# Substitutions in a minibinder against a cyanobacterial AraC-family regulator

The surface covered by the binder combines a group of helices, largely from the C-terminal part of the target, with strands and loops from its N-terminal part. It presents aromatic, aliphatic and proline side chains interspersed with polar and charged ones. The target is an AraC-family transcriptional regulator from Cyanophyceae, and the binder is an 85-residue miniprotein that meets it mainly through one strand and two helices.

Target sequence: MCKIIELIDRHAISEGATETPIEGLQLFRTNHLVERLPGVYDPSICVIVQGQKRAYLDGTTHIYDRDQYLCSTLPIPAEAEVVEASPEKPLLGLLLRLETRTMFETVLEMTALDRGSASRAEVVPGLTVAKWDEDFATGLQRLLELLDDPVALNILGSGRLKELMFAVLRGEAGGAFVHAFGGGMQQISRALTFLNANLHEAISIDELAKEAGMSRAVFHRKFKEVTTYSPIQFIKLHRLNEASRLIVSGSTAGDAANRVGYSSQSQFSRDFRRYFGKSPYQWGLEQRSEQ

Starting binder sequence: MKRMLLENEALVIEIIQEGNEINIKVEKTPKATDFGIYLSLEIAADVFGFSEEDVFAIYLAIREGKPKKLDLNGRTVNIEVIEKD

All structures and binding effects described here come from computation rather than measurement. Each round modifies the parent sequence, meaning the best design up to that point, and is compared with it.

## The first strand

In round 1, the L6F variant is predicted to outperform the starting sequence in binding. Binder Leu6, on the first strand, rests against target Leu237. Phe6 keeps that contact and also reaches target Tyr275, suggesting that the larger ring fills this hydrophobic patch more completely. Nearby, binder Asn8 trades its packing against target Thr228 and Tyr229 for contact with Gln233, while binder Leu11 settles against Thr228. L6F is carried forward.

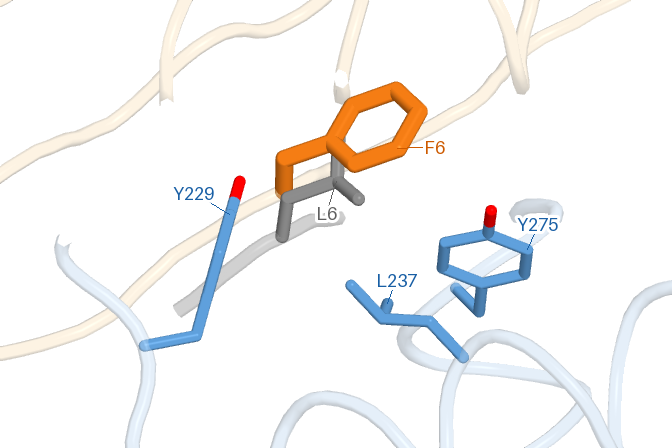
L6F beside target Tyr229, Leu237 and Tyr275, with the old side chain in gray, the new one in orange and target residues in blue. Dashes in these pictures mark polar contacts in a single prediction; a bond that most other predictions lack is treated as absent in the text.

Engineered into the parent sequence in round 2, M1S/N8A tightens predicted binding. The binder's first residue hydrogen-bonds to target Lys278 through its backbone, whether it is methionine or serine. On the first strand, Ala8 gives up the hydrogen bonds that Asn8 makes to target Gln233 and the Thr228 backbone, and lies against Thr228 and Tyr229 instead. A small nonpolar group may fit here better than an amide, although neither substitution is tested alone. Both are retained.

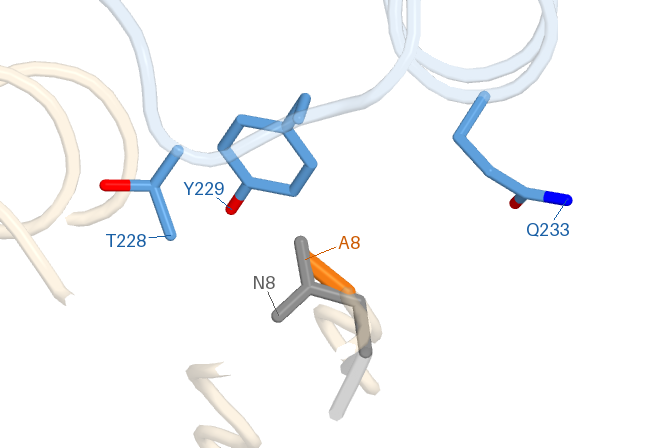
N8A with target Thr228, Tyr229 and Gln233.

## The hydrophobic faces of the helices

Relative to the parent sequence, I43L is expected to bind better in round 3. Ile43, on the binder's first helix, only grazes target Asn241 and Tyr275. Leu43 packs against target Leu237 and forms a backbone hydrogen bond to Asn241, and binder Tyr38 picks up contact with target Val40. The two side chains are equal in size, so the gain plausibly comes from shape, as leucine branches farther from the backbone and also suits a helix better. I43L joins the parent sequence.

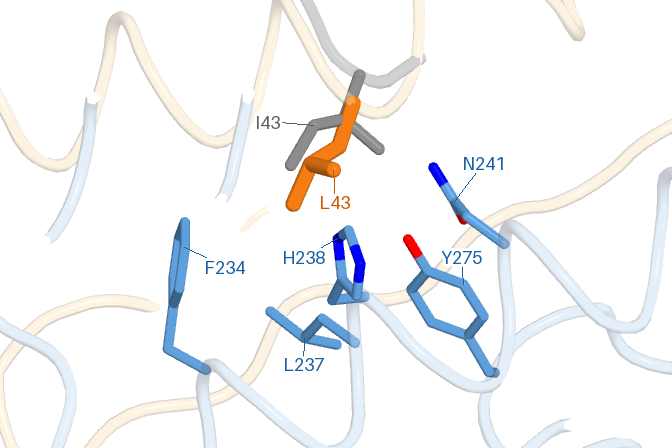
I43L among target Phe234, Leu237, His238, Asn241 and Tyr275.

Round 4 tests F35G/F56L, and computed binding moves downward. Phe35, on the first helix, contacts target Pro75, Leu192, Val226 and Thr227, whereas glycine scarcely reaches the last two. On the second helix, Leu56 keeps the contacts of Phe56 with target Pro38 and Pro77 but exchanges Ala78 and Glu79 for Gly39 and Val40. A new backbone hydrogen bond between binder Gly36 and target Thr227 apparently cannot offset the loss of two aromatic rings. The cost cannot be assigned to either substitution alone, and both are dropped.

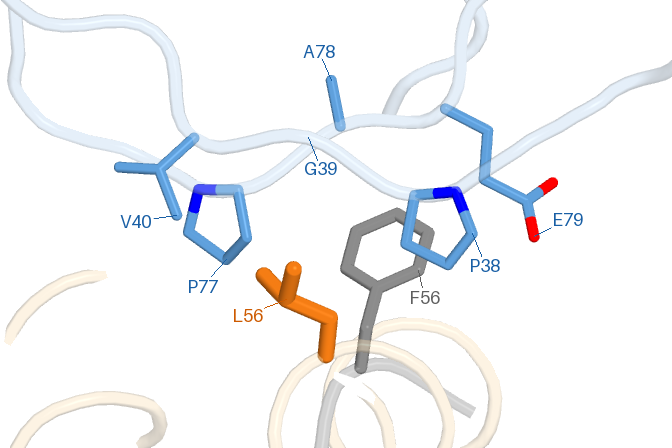
F56L with target Pro38, Gly39, Val40, Pro77, Ala78 and Glu79.

## The first turn and the second helix

In round 5, the A10G variant's predicted binding parallels that of the parent sequence. Ala10, in the turn after the binder's first strand, only brushes target Thr228, and glycine makes no lasting contact. Binder Tyr38 and Tyr59 also lose their packing against target Val40 and Pro77, respectively, without evident cost. The methyl group seems to contribute little, and Ala10 stays.

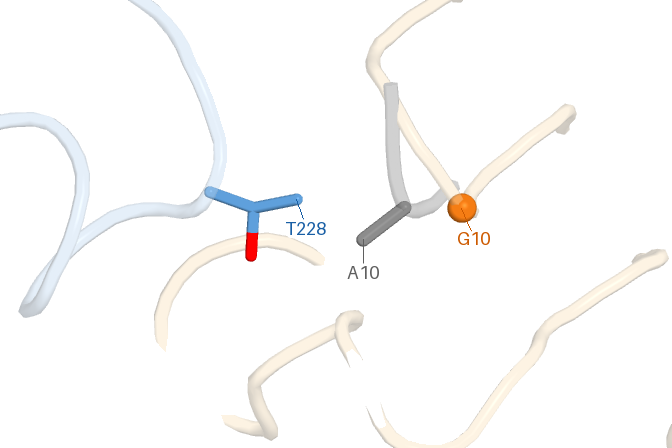
A10G near target Thr228.

Introduced in round 6, E53K leaves modelled binding about the same. Glu53, on the second helix, makes only glancing contact with target Leu37, and lysine finds no stable partner. Tolerance of a charge reversal is consistent with a position at the margin of the interface. The substitution is not adopted.

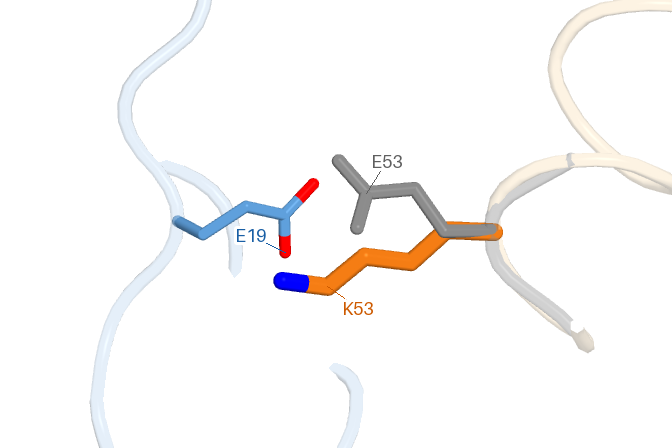
E53K with target Glu19, the old binder superimposed on the new pose.

Compared with the parent sequence, R63E is predicted to bind far worse in round 7. Arg63, on the second helix, lies against target Asp58, with which it forms a salt bridge in the starting design. Glutamate would put two negative charges close together. Repulsion is a reasonable inference, but the variant cannot be placed reliably on the target, so its contacts are unknown. Arg63 is kept.

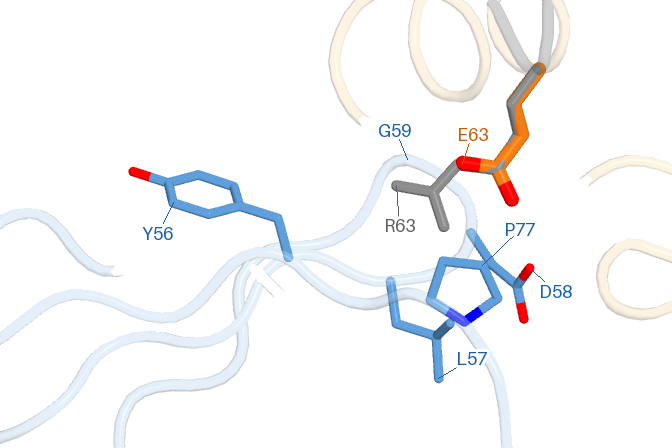
R63E overlaid on the earlier design's pose, with target Tyr56, Leu57, Asp58, Gly59 and Pro77.

## The first two strands and the helix margins

Round 8 brings E7Q/E42F, and predicted binding falls sharply. Glu7, on the first strand, forms a salt bridge with target Arg274, which glutamine reduces to a hydrogen bond. Position 42, on the first helix, has no persistent target contact as either residue. That helix nevertheless loses the contacts of Phe35, Leu39 and Leu43 with target Val226, Thr227 and Asn241, respectively. The missing charge pair, a disturbed helix or both could be responsible, and neither substitution is kept.

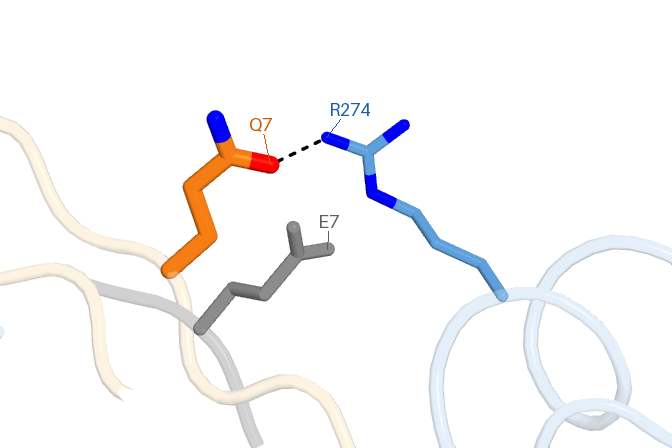
E7Q beside target Arg274.

The L11Y variant of round 9 underperforms the parent sequence by a wide margin in computed binding. Leu11, on the binder's second strand, sits against target Thr228. The longer, hydroxyl-bearing tyrosine may crowd this site or upset the binder's own packing, but the modelled complex is too uncertain to establish a cause. Leucine remains.

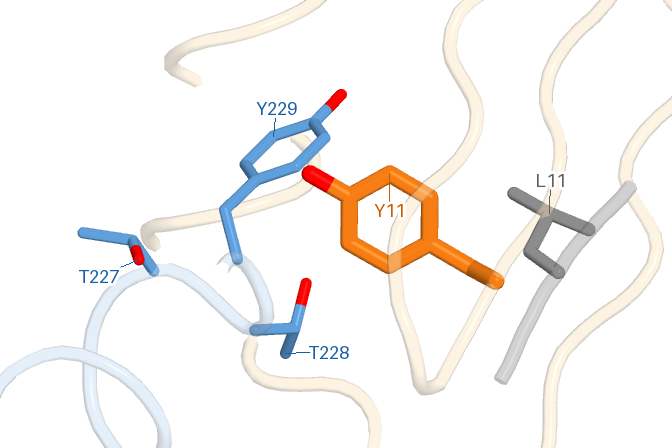
L11Y with target Thr227, Thr228 and Tyr229.

Built into the parent sequence in round 10, L60E loosens predicted binding. Leu60, on the second helix, lightly touches target Glu79. Glu60 holds no consistent contact, and neighboring binder Phe56 loses its packing against target Pro38. A carboxylate is probably a poor replacement for a nonpolar group so near an acidic target residue. The variant is set aside.

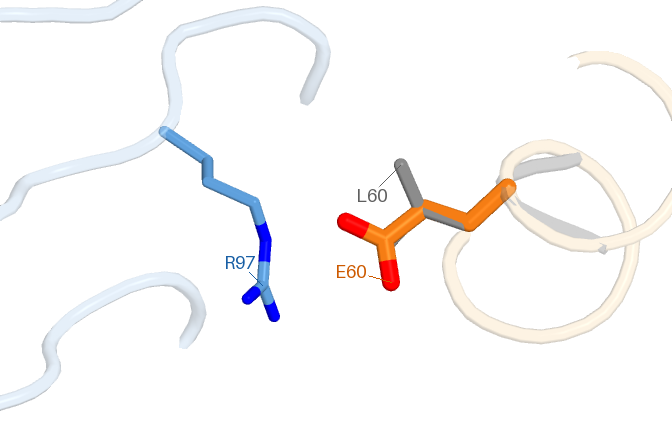
L60E with target Arg97, the old binder superimposed on the new pose.

## The loops and the first helix

Relative to the parent sequence, E9D is expected to bind about equally well in round 11. Both glutamate and aspartate at this binder loop position form a salt bridge with target Lys224. The flexible lysine can presumably accommodate the shorter side chain. Glu9 is retained.

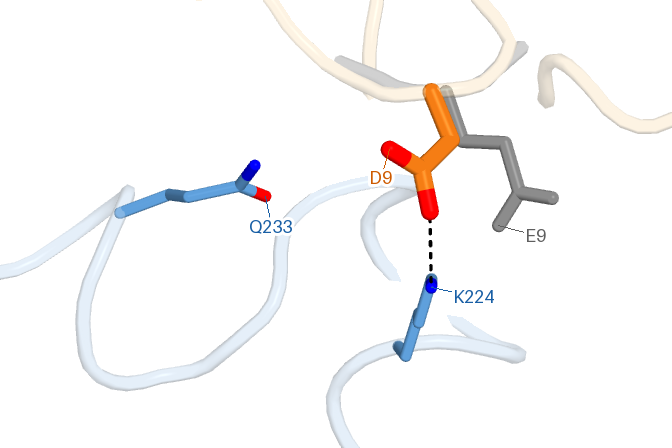
E9D with target Lys224 and Gln233.

For L43M in round 12, computed binding shows no clear shift. On the first helix, Met43 keeps the contact with target Leu237 and adds Phe234, but lacks the backbone hydrogen bond to Asn241. The salt bridge between binder Asp46 and target Arg245 also disappears. These gains and losses may roughly cancel, and Leu43 stays.

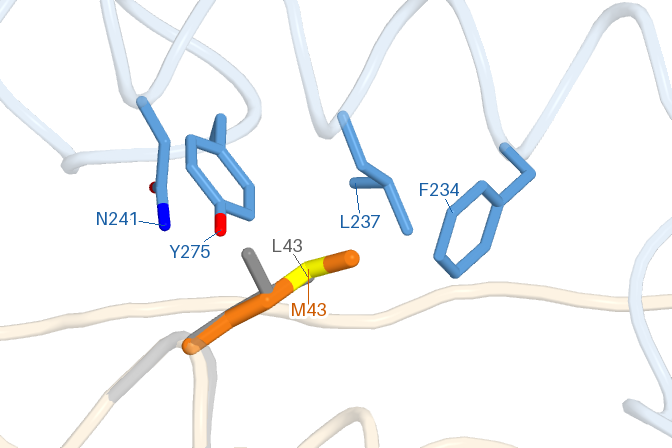
L43M among target Phe234, Leu237, Asn241 and Tyr275, with the old binder laid onto the new pose.

In round 13, the K31E variant roughly matches the parent sequence in predicted binding. This binder loop residue only skims target Thr228 with either charge, which likely explains the indifference. The parent sequence is unchanged.

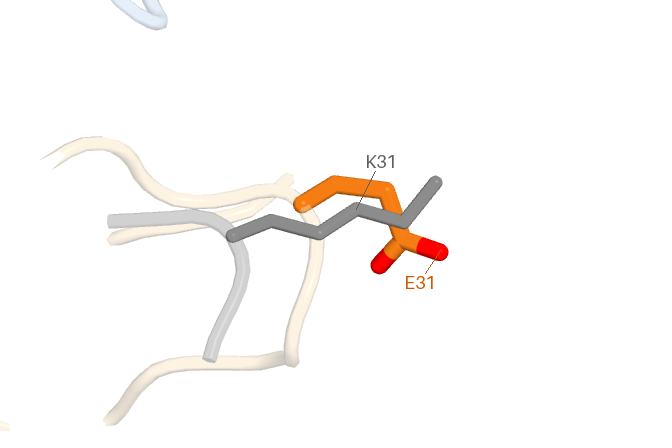
K31E, with no target residue near enough to be drawn.

## The second helix and the first strand

Engineered into the parent sequence in round 14, E52K/Y59S strengthens modelled binding. Both positions lie on the second helix. Glu52 has no regular target partner, while Lys52 just reaches target Val40. Ser59 maintains the contact that Tyr59 makes with target Pro77, and binder Leu43 gains packing against target Phe234. The smaller side chain or the altered charge might let the helices seat better, but these modest contact changes neither fully explain the gain nor separate the two substitutions. Both are carried forward.

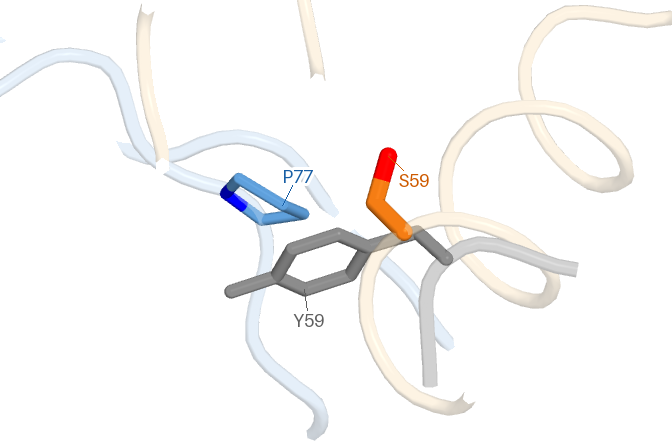
Y59S beside target Pro77.

Against this parent sequence, E7R is predicted to bind far worse in round 15. Binder Glu7 both packs against target Arg274 and pairs with its charge. Arg7 loses these interactions and only grazes target Tyr229 and Gln233, while binder Ala8 loses contact with target Thr228. This single substitution points to a need for negative charge opposite Arg274, a reading that also fits the E7Q/E42F result. Glu7 is kept.

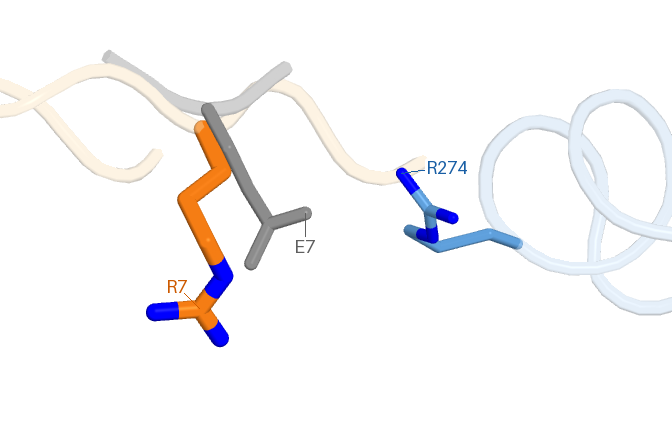
E7R with target Arg274.

## The complete interface

The best design carries M1S/L6F/N8A/I43L/E52K/Y59S. It is predicted to bind far better than the starting sequence, and its interface is modelled with confidence.

Final binder sequence: SKRMLFEAEALVIEIIQEGNEINIKVEKTPKATDFGIYLSLELAADVFGFSKEDVFAISLAIREGKPKKLDLNGRTVNIEVIEKD

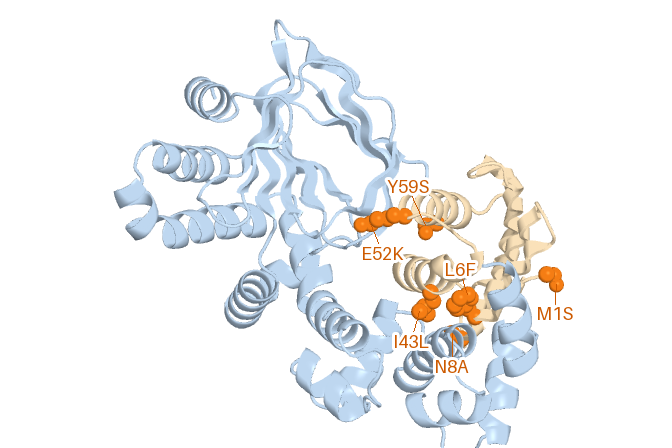
The final complex, with the target in pale blue, the binder in pale orange and side chains that differ from the start as orange spheres.

Along the binder's first strand, the predictions favor a backbone hydrogen bond from Leu5 to target Tyr275, an aromatic ring at position 6 against target Leu237 and Tyr275, and an acidic residue at position 7 opposite target Arg274. Alanine at 8 and leucine at 11 suit the surface around target Thr228, and either acidic residue at 9 can pair with target Lys224.

On the helices, they favor leucine or methionine over isoleucine at position 43, facing target Phe234 and Leu237, and arginine at 63 beside target Asp58. Phenylalanines at 35 and 56 cover the patches around target Leu192 and Pro77, respectively, although their value is tested only jointly. Support for Ser1 with Ala8, and for Lys52 with Ser59, likewise comes only in pairs.

Peripheral binder positions 10, 31 and 53 tolerate the substitutions tried without predicted benefit. The predictions argue against placing like charges near each other, as with arginine at 7 or glutamate at 60 or 63, against tyrosine at 11, and against removing the rings at 35 and 56 together.